Researcher: The target is a CBS domain-containing protein from the Bacteroidota/Chlorobiota group.

Target sequence: MKITDILNQRGETVFTVKTDSSAIDAVSIMDKNKVGAVIVLDKKGNVAGILSERDVLYKCYNSGVELKNQTVDNLMTGVEDILIGKIDSTAHDLMNVMLYRKVRHLPVIENEQIVGMLSVEDIMKMMLDSYENESHQLREYIKNPFGVHIYEGNKKKP

Starting minibinder: GLEVIIIMVDDDEGLSIIIIVTDDDGNVYVFEVYLDDPADKYEIDINVRKTKSGRIIVFVTITPKN

Computed backbone of the complex, before any changes:
Amino acid sequence: MKITDILNQRGETVFTVKTDSSAIDAVSIMDKNKVGAVIVLDKKGNVAGILSERDVLYKCYNSGVELKNQTVDNLMTGVEDILIGKIDSTAHDLMNVMLYRKVRHLPVIENEQIVGMLSVEDIMKMMLDSYENESHQLREYIKNPFGVHIYEGNKKKP
Amino acid sequence: GLEVIIIMVDDDEGLSIIIIVTDDDGNVYVFEVYLDDPADKYEIDINVRKTKSGRIIVFVTITPKN
């Protein structure tokens, strides 16, 4: 199973904030849109890092800093430390890396551009759906509509 | 080229943004963005591109005002 099979084939929305954005505003975006991470851009528009729910949780808790006083760049995982997935990687390989390195969100890159964001949950759901779909060949053509695609346009009726 | 229509709707729950993308083949893609405050509280930059594999990626940069 390749990453392209897991990424929403119709597309997705990637949320970005600036390095000097407030961390509270970034968390609000994550909560309102049900995403676990956002891309952080510098003032030139280049990727500076990723801010995840875990970054916020652990850095505020372990360091004793208050979220309300933080900008995104103080809590993010900087670009030099982020793990990235290449679009041609397999789901199993990325899952193993994410579990071993204890990261839950992974930007996917194709030709040095971000083309999506993966969570461990996204990979697990796709693998489960793939196994169920292959087992369901005997039941024939019962397709589950996509759940909430935050940014998938696949609402076609069967 | 891509044709992009952006619809912004303020309500009691905040801002909803509907992004409708139509490609050269006539395929239609719909993306939704939700924010807590009305539209005039944000600077929002929406950049839509199509990847080499044909996927639509919508980059949404959100900067609250003040």
């Amino acid at each position: 199973m390749k990453i392209t099979d897991i990424l929403n084939q119709r597309g997705e929305t990637v949320f970005t904030v600036k390095t000097d954005s407030s961390a509270i505003d970034a968390v609000s975006i994550m909560d309102k849109n049900k995403v676990g991470a956002v891309i952080v851009l510098d003032k030139k528009g280049n990727v500076a890092g990723i801010l995840s729910e875990r970054d916020v949780l652990y850095k505020c808790y372990n360091s004793g800093v208050e979220l309300k006083n933080q900008t995104v760049d103080n809590l993010m995982t900087g670009v030099e430390d982020i793990l990235i997935g290449k679009i041609d990687s397999t789901a199993h390989d990325l899952m193993n890396v994410m579990l071993y390195r204890k990261v839950r969100h992974l930007p996917v890159i194709e030709n040095e551009q971000i083309v999506g964001m993966l969570s461990v949950e996204d990979i697990m759901k796709m693998m489960l759906d793939s196994y169920e779909n292959e087992s369901h060949q005997l039941r024939e053509y019962i397709k589950n509509p996509f759940g909430v695609h935050i940014y998938e346009g696949n609402k076609k009726k069967p | 080229g891509l044709e992009v229509i952006i619809i912004m709707v303020d309500d009691d729950e905040g801002l909803s943004i509907i992004i409708i993308v139509t490609d050269d083949d006539g395929n239609v893609y719909v993306f939704e963005v939700y924010l807590d405050d009305p539209a005039d509280k944000y600077e929002i930059d929406i950049n839509v591109r199509k990847t080499k594999s044909g996927r639509i990626i919508v980059f949404v940069t959100i900067t609250p005002k003040n």

Modeller: All structures and binding effects here are computed predictions, not measurements.

Researcher: The first round makes E32I, V58I and I62A. Binder Glu32 grazes target Asn33. Binder Val58 pairs backbones with target Glu12 and Val14 and touches Thr13; binder Ile62 pairs with target Thr16 and touches Ile29.

Modeller: Predicted binding is much weaker, with no reliable pose. Enlarging one side chain and shrinking another may unsettle the paired strand, though no single replacement can be blamed.

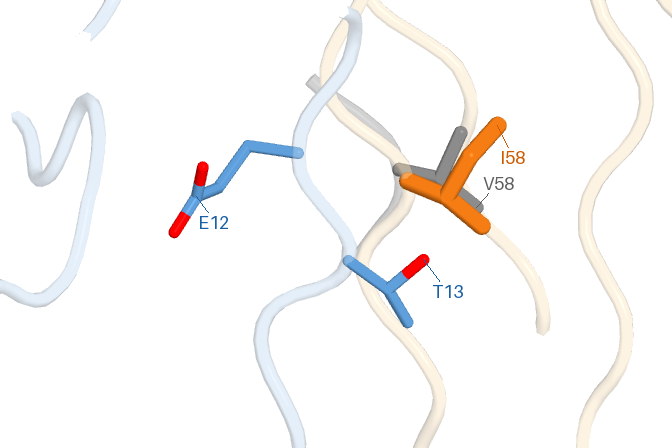
V58I near target Glu12 and Thr13, with old side chains gray, new ones orange and target residues blue. These views use one predicted model apiece and draw its polar contacts as dashes; the text goes by what most predictions agree on, which may be fewer bonds.

Researcher: What about K50Q, I57V and V60P? Binder Lys50 has no stable contact, and binder Ile57 touches target Val115. Binder Val60 rests on target Thr13 and Phe15 and pairs with Val14 and Thr16.

Modeller: This is predicted to bind better and becomes the parent sequence. Binder Gln50 stays clear and Val57 keeps its contact. Binder Pro60, lacking an amide hydrogen, gives up pairing with target Val14 but retains the other partners. Binder Val28 loses its bond to target Arg10. Proline may stiffen the strand usefully, but its effect isn't isolated.

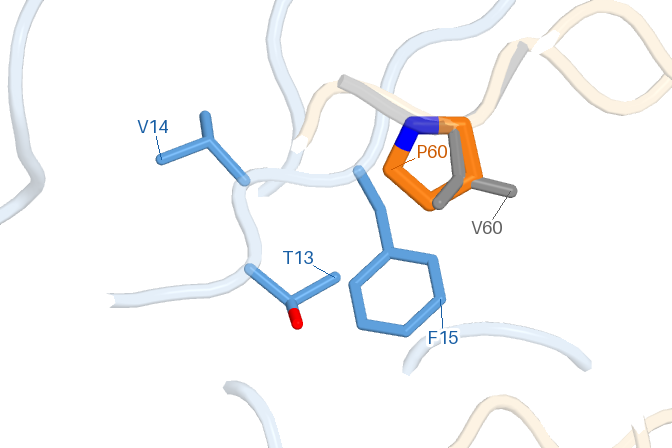
V60P beside target Thr13, Val14 and Phe15.

Researcher: And Y29M, T51S and I56M? Binder Tyr29 brushes target Arg10, binder Thr51 touches target Val115, and binder Ile56 pairs with target Glu12.

Modeller: Predicted binding is weaker. Those partners remain, with binder Met29 closer against target Arg10, but binder Arg49 loses its bond to target Ile114. All three old residues favor strands, so the binder's sheet may suffer.

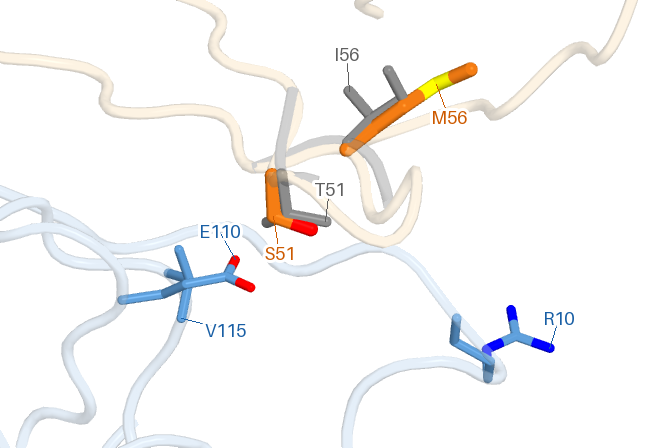
I56M and T51S with target Arg10, Glu110 and Val115.

Researcher: Take R55S, I56Y and P64Y. Binder Arg55 touches target Leu7, bonds to the Asn8 and Val115 backbones, and forms a salt bridge with Glu12. Binder Ile56 pairs with target Glu12; binder Pro64 touches target Asp25.

Modeller: The variant is predicted to bind much worse and has no dependable placement. Serine lacks arginine's reach and charge, a plausible cause, although either tyrosine could contribute.

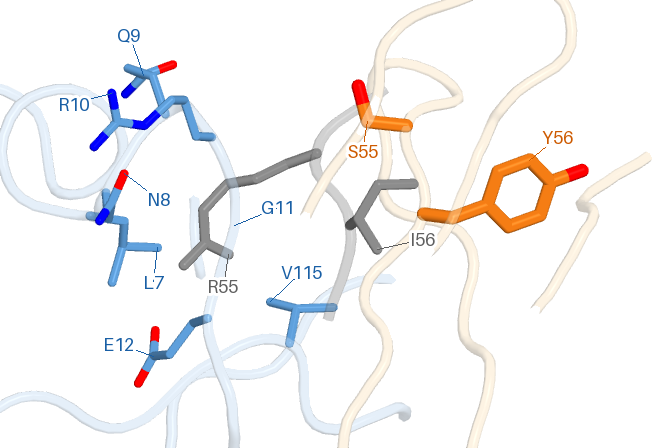
R55S and I56Y overlaid on the parent's pose, near target Leu7 through Glu12 and Val115.

Researcher: How about R49F, F59I and P60V? Binder Arg49 touches target Gln113 and bonds to Ile114's backbone. Binder Phe59 lies on target Val14 and Ile114, and binder Pro60 on target Thr13 and Phe15.

Modeller: It is predicted to bind worse. Binder Phe49 touches target Gln113 and Val115 without the hydrogen bond, while binder Ile59 keeps its partners. Binder Val60 regains pairing with target Val14 but loses its packing, suggesting that extra backbone bonding cannot offset the other losses.

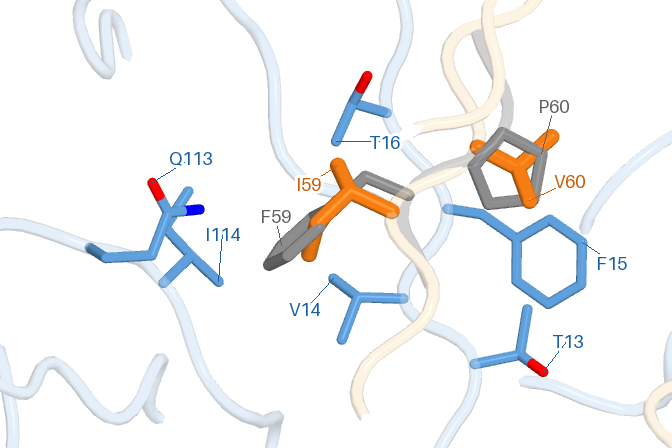
P60V and F59I with target Thr13 through Thr16, Gln113 and Ile114.

Researcher: Next come Y34N, R55M and V57D. Binder Tyr34 touches target Lys32 and bonds to Asn33, binder Arg55 bridges to target Glu12, and binder Val57 touches target Val115.

Modeller: Much weaker binding is predicted, without a trustworthy pose. Methionine cannot form the salt bridge, aspartate brings charge to a nonpolar contact, and asparagine offers less packing surface. Any could matter.

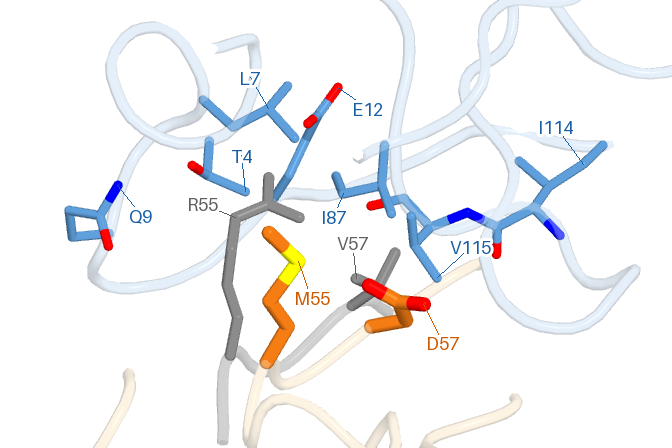
R55M and V57D overlaid on the parent's pose, near target Leu7, Glu12 and Val115.

Researcher: What does V57K do alone, where the binder's valine meets target Val115?

Modeller: Predicted binding becomes far weaker, and the pose is uncertain. A long, charged side chain probably fits poorly against this hydrophobic spot.

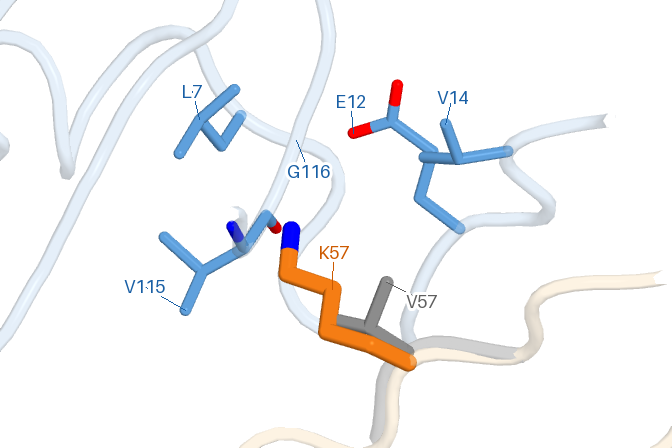
V57K overlaid on the parent's pose, near target Leu7, Val14 and Val115.

Researcher: Consider T51R, I56Y and V58N. Binder Thr51 touches target Val115; binder Ile56 pairs with target Glu12, and binder Val58 with target Glu12 and Val14.

Modeller: This is predicted to bind far worse, with no convincing arrangement. Asparagine is a poor strand former and might disrupt pairing, but the two bulkier residues are also suspects.

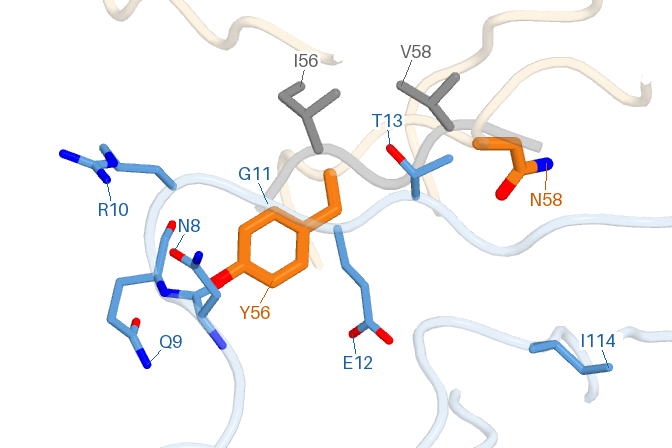
I56Y and V58N overlaid on the parent's pose, near target Asn8 through Thr13.

Researcher: And R49Y? Binder Arg49 touches target Gln113 and bonds to Ile114's backbone.

Modeller: Predicted binding is essentially unchanged, and the parent sequence stays. Binder Tyr49 still touches target Gln113 but drops the hydrogen bond, which therefore looks dispensable.

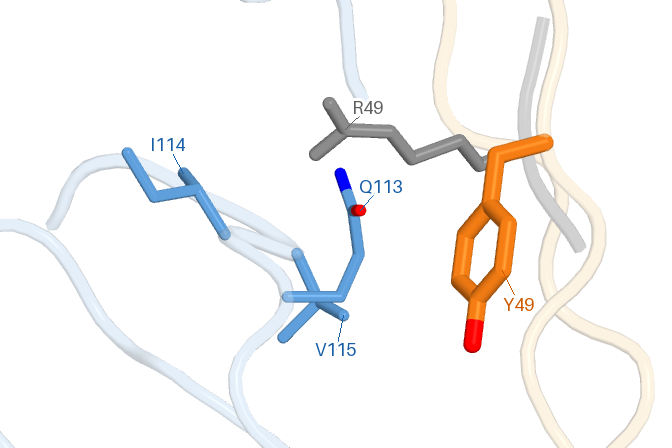
R49Y beside target Gln113, Ile114 and Val115.

Researcher: What of Y29F, F31V and F59S? Binder Tyr29 skims target Arg10, binder Phe31 covers target Gly11 and Glu12, and binder Phe59 covers target Val14 and Ile114.

Modeller: Together they are predicted to bind worse. Binder Phe29 spreads over target Arg10 through Glu12, and binder Val31 touches target Thr13. Binder Ser59 only grazes target Val14 and Thr16, while binder Arg55 loses its bond to target Val115. Reduced hydrophobic coverage is a likely cost.

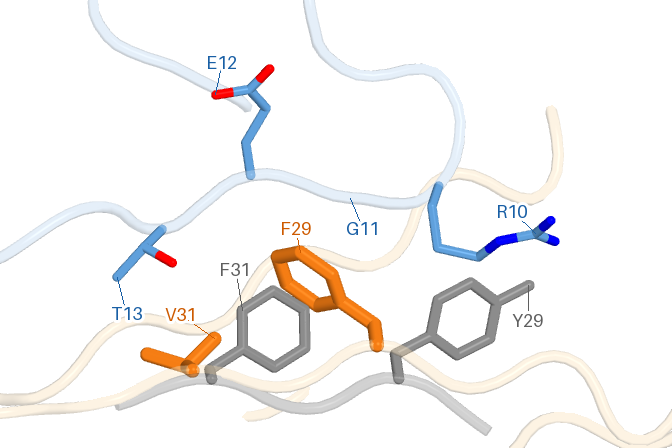
F31V and Y29F with target Arg10 through Thr13.

Researcher: Now E32Q, I56V and I62N. Binder Glu32 brushes target Asn33 and binder Ile56 pairs with target Glu12. Binder Ile62 pairs with target Thr16 and touches Ile29.

Modeller: Predicted binding is far weaker. Both pairings survive, but binder Gln32 has no steady partner, Asn62 leaves target Ile29, and binder Pro64 leaves target Asp25. New polar contacts from binder Lys41 and Tyr42 to target Asp25 apparently cannot replace that packing.

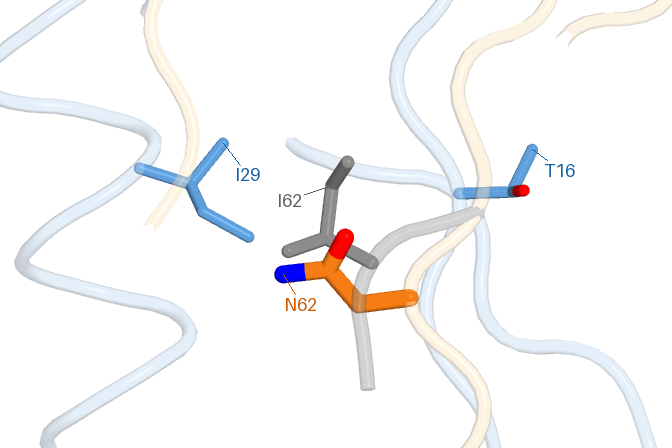
I62N near target Thr16 and Ile29.

Researcher: What about V30T? Binder Val30 has no lasting target contact.

Modeller: Stronger binding is predicted, making this the parent sequence. Binder Thr30 has no lasting contact either, so the interface doesn't explain the gain.

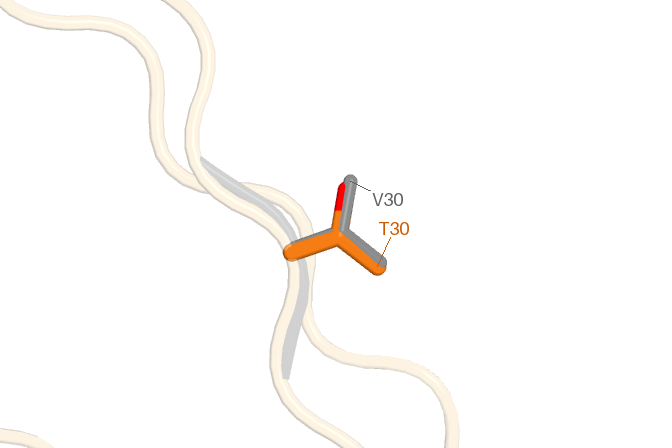
V30T, with no target residue near enough to draw.

Researcher: Then V33W, I56Y and T63Q? Binder Val33 touches target Phe15, binder Ile56 pairs with target Glu12, and binder Thr63 grazes target Lys18.

Modeller: The design is predicted to bind much worse, and its pose is unresolved. Tryptophan may crowd target Phe15. Binder Tyr56 also recurs in much weaker predictions, though never alone.

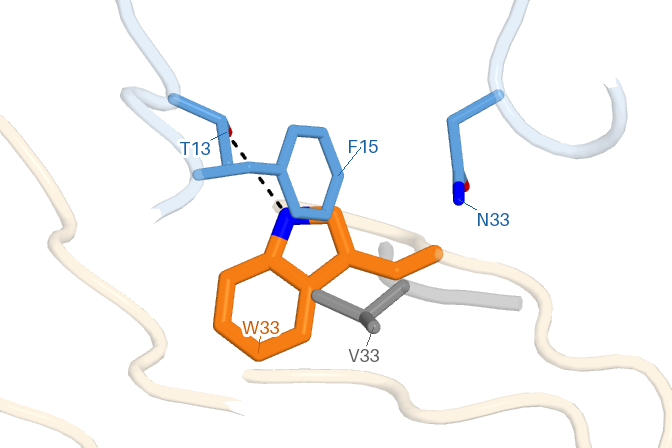
V33W overlaid or positioned near target Thr13, Phe15 and Asn33.

Researcher: How do L35E, T51Y and I62L fare? Binder Leu35 skims target Ile29 and Lys32, binder Thr51 touches target Val115, and binder Ile62 meets target Thr16 and Ile29.

Modeller: Predicted binding is much weaker. Binder Glu35 bonds to target Ser28 as binder Asp36 lets go of it. Binder Tyr51 adds a bond to target Ile114's backbone, but binder Leu62 loses its pairing with target Thr16 and barely reaches Ile29. The new bonds may come at the expense of overall fit.

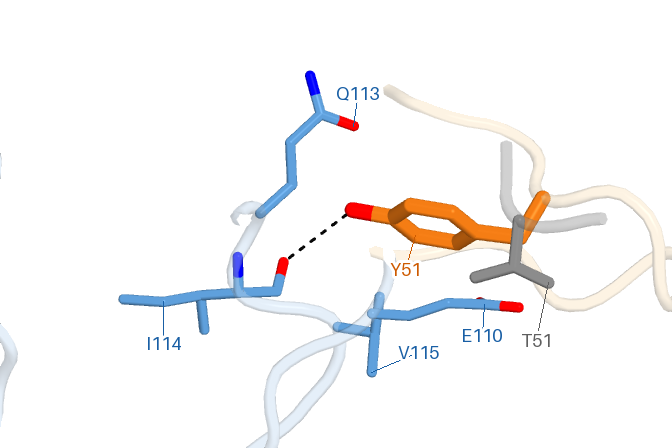
T51Y with target Glu110 and Gln113 through Val115.

Researcher: And F31M, I62L and P64K? Binder Phe31 covers target Gly11 and Glu12, binder Ile62 meets target Thr16 and Ile29, and binder Pro64 touches target Asp25.

Modeller: They are predicted to bind worse. Here binder Leu62 keeps both partners and adds target Phe15, while binder Lys64 still touches target Asp25. Binder Met31 merely grazes target Thr13, and binder Lys52 loses a bond to target Glu110. Losing the flat aromatic cover may be the cost.

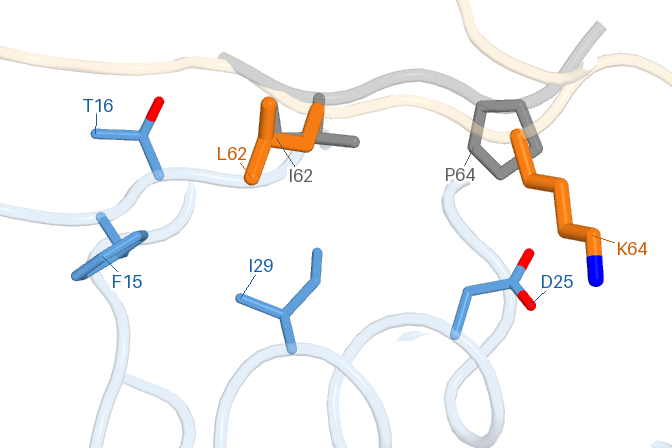
I62L and P64K with target Phe15, Thr16, Asp25 and Ile29.

Researcher: What about I7E, M8P and S53D? None of these binder residues steadily touches the target.

Modeller: This is predicted to bind better and becomes the parent sequence. Of the three, only binder Asp53 reaches the target, brushing Thr4. Binder Tyr34, Val58 and Ile62 gain packing on target Asn33, Thr13 and Phe15 respectively, while binder Glu13 loses its bond to target Lys32. An indirect improvement in fit is possible, but no replacement earns individual credit.

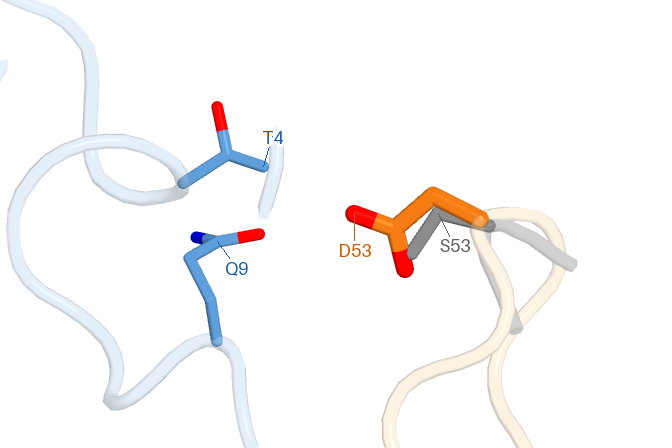
S53D near target Thr4 and Gln9.

Researcher: And P60F? Binder Pro60 rests on target Thr13 and Phe15 and pairs with Thr16.

Modeller: Far weaker binding is predicted. Binder Phe60 restores pairing with target Val14 and touches Phe15, but leaves Thr13. Binder Arg55 loses its bonds to target Glu12 and Val115, bridging to Glu110 instead, and binder Asp53 sits near that same negative charge. The large ring probably shifts the binder.

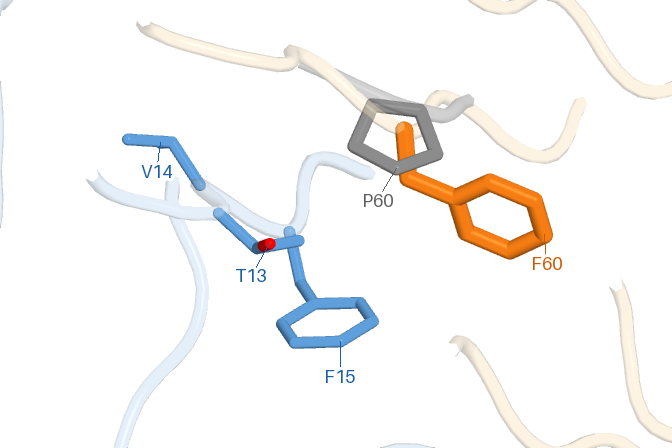
P60F beside target Thr13, Val14 and Phe15.

Researcher: What happens with V57R, replacing the binder's valine against target Val115?

Modeller: It is predicted to bind much worse, with no credible pose. As with lysine, length and charge seem unsuited to this spot.

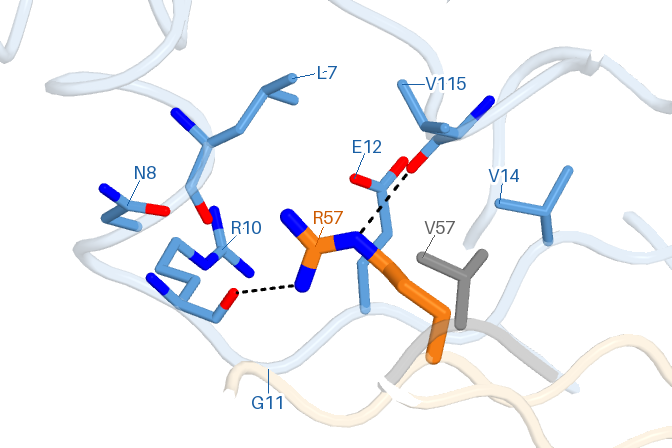
V57R overlaid on the parent's pose, near target Leu7, Glu12, Val14 and Val115.

Researcher: And R55H? Binder Arg55 touches target Leu7 and bonds to Asn8, Val115 and Glu12.

Modeller: Predicted binding is weaker. Binder His55 packs against target Leu7, Asn8 and Gly11 and keeps the Asn8 bond, but loses the Val115 bond and Glu12 salt bridge. Shorter and mostly neutral, histidine seems only a partial substitute.

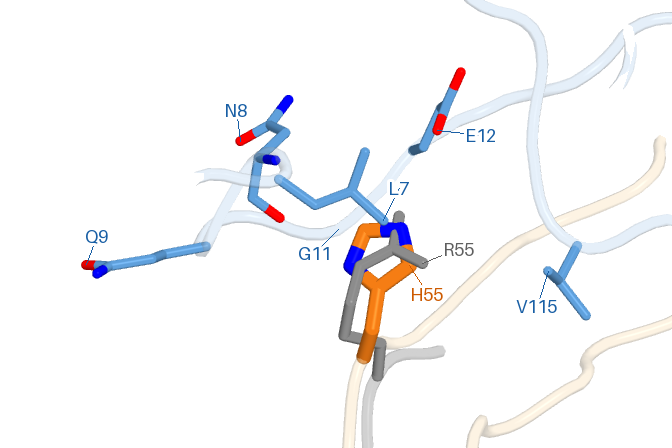
R55H with target Leu7, Asn8, Gly11, Glu12 and Val115.

Researcher: Which design is best overall?

Modeller: The one carrying I7E, M8P, V30T, K50Q, S53D, I57V and V60P. It has a confidently modelled interface and is predicted to bind far better than the start.

Final sequence: GLEVIIEPVDDDEGLSIIIIVTDDDGNVYTFEVYLDDPADKYEIDINVRQTKDGRIVVFPTITPKN

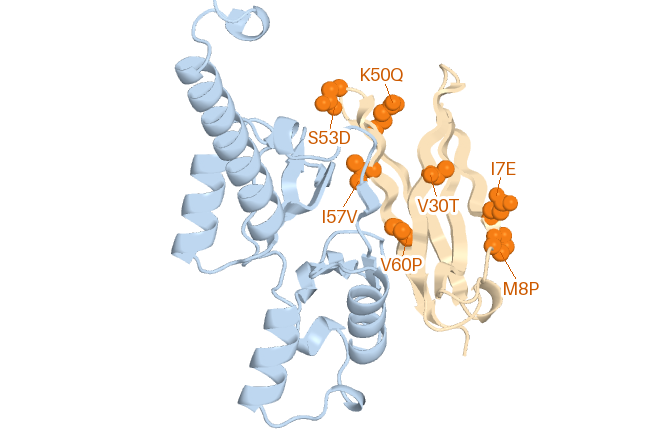
The final complex, with the target pale blue, the binder pale orange and changed side chains as orange spheres.

Researcher: What does this target want from a binder?

Modeller: The predictions favor a binder strand, positions 56 to 62, running along target Glu12 through Thr16. Single replacements support binder Arg55 for reaching target Glu12 and nearby backbone, an uncharged, compact residue at binder 57 against target Val115, and proline over phenylalanine at binder 60. Binder Thr30 is favored for unclear reasons, and position 49 accepts arginine or tyrosine.

Combined replacements suggest, less firmly, keeping binder Phe31 over target Gly11 and Glu12, binder Phe59 on target Val14 and Ile114, and branched hydrophobic residues at binder 58 and 62. The predictions argue against charge at binder 57, bulk at 60, and trading nonpolar packing for extra hydrogen bonds.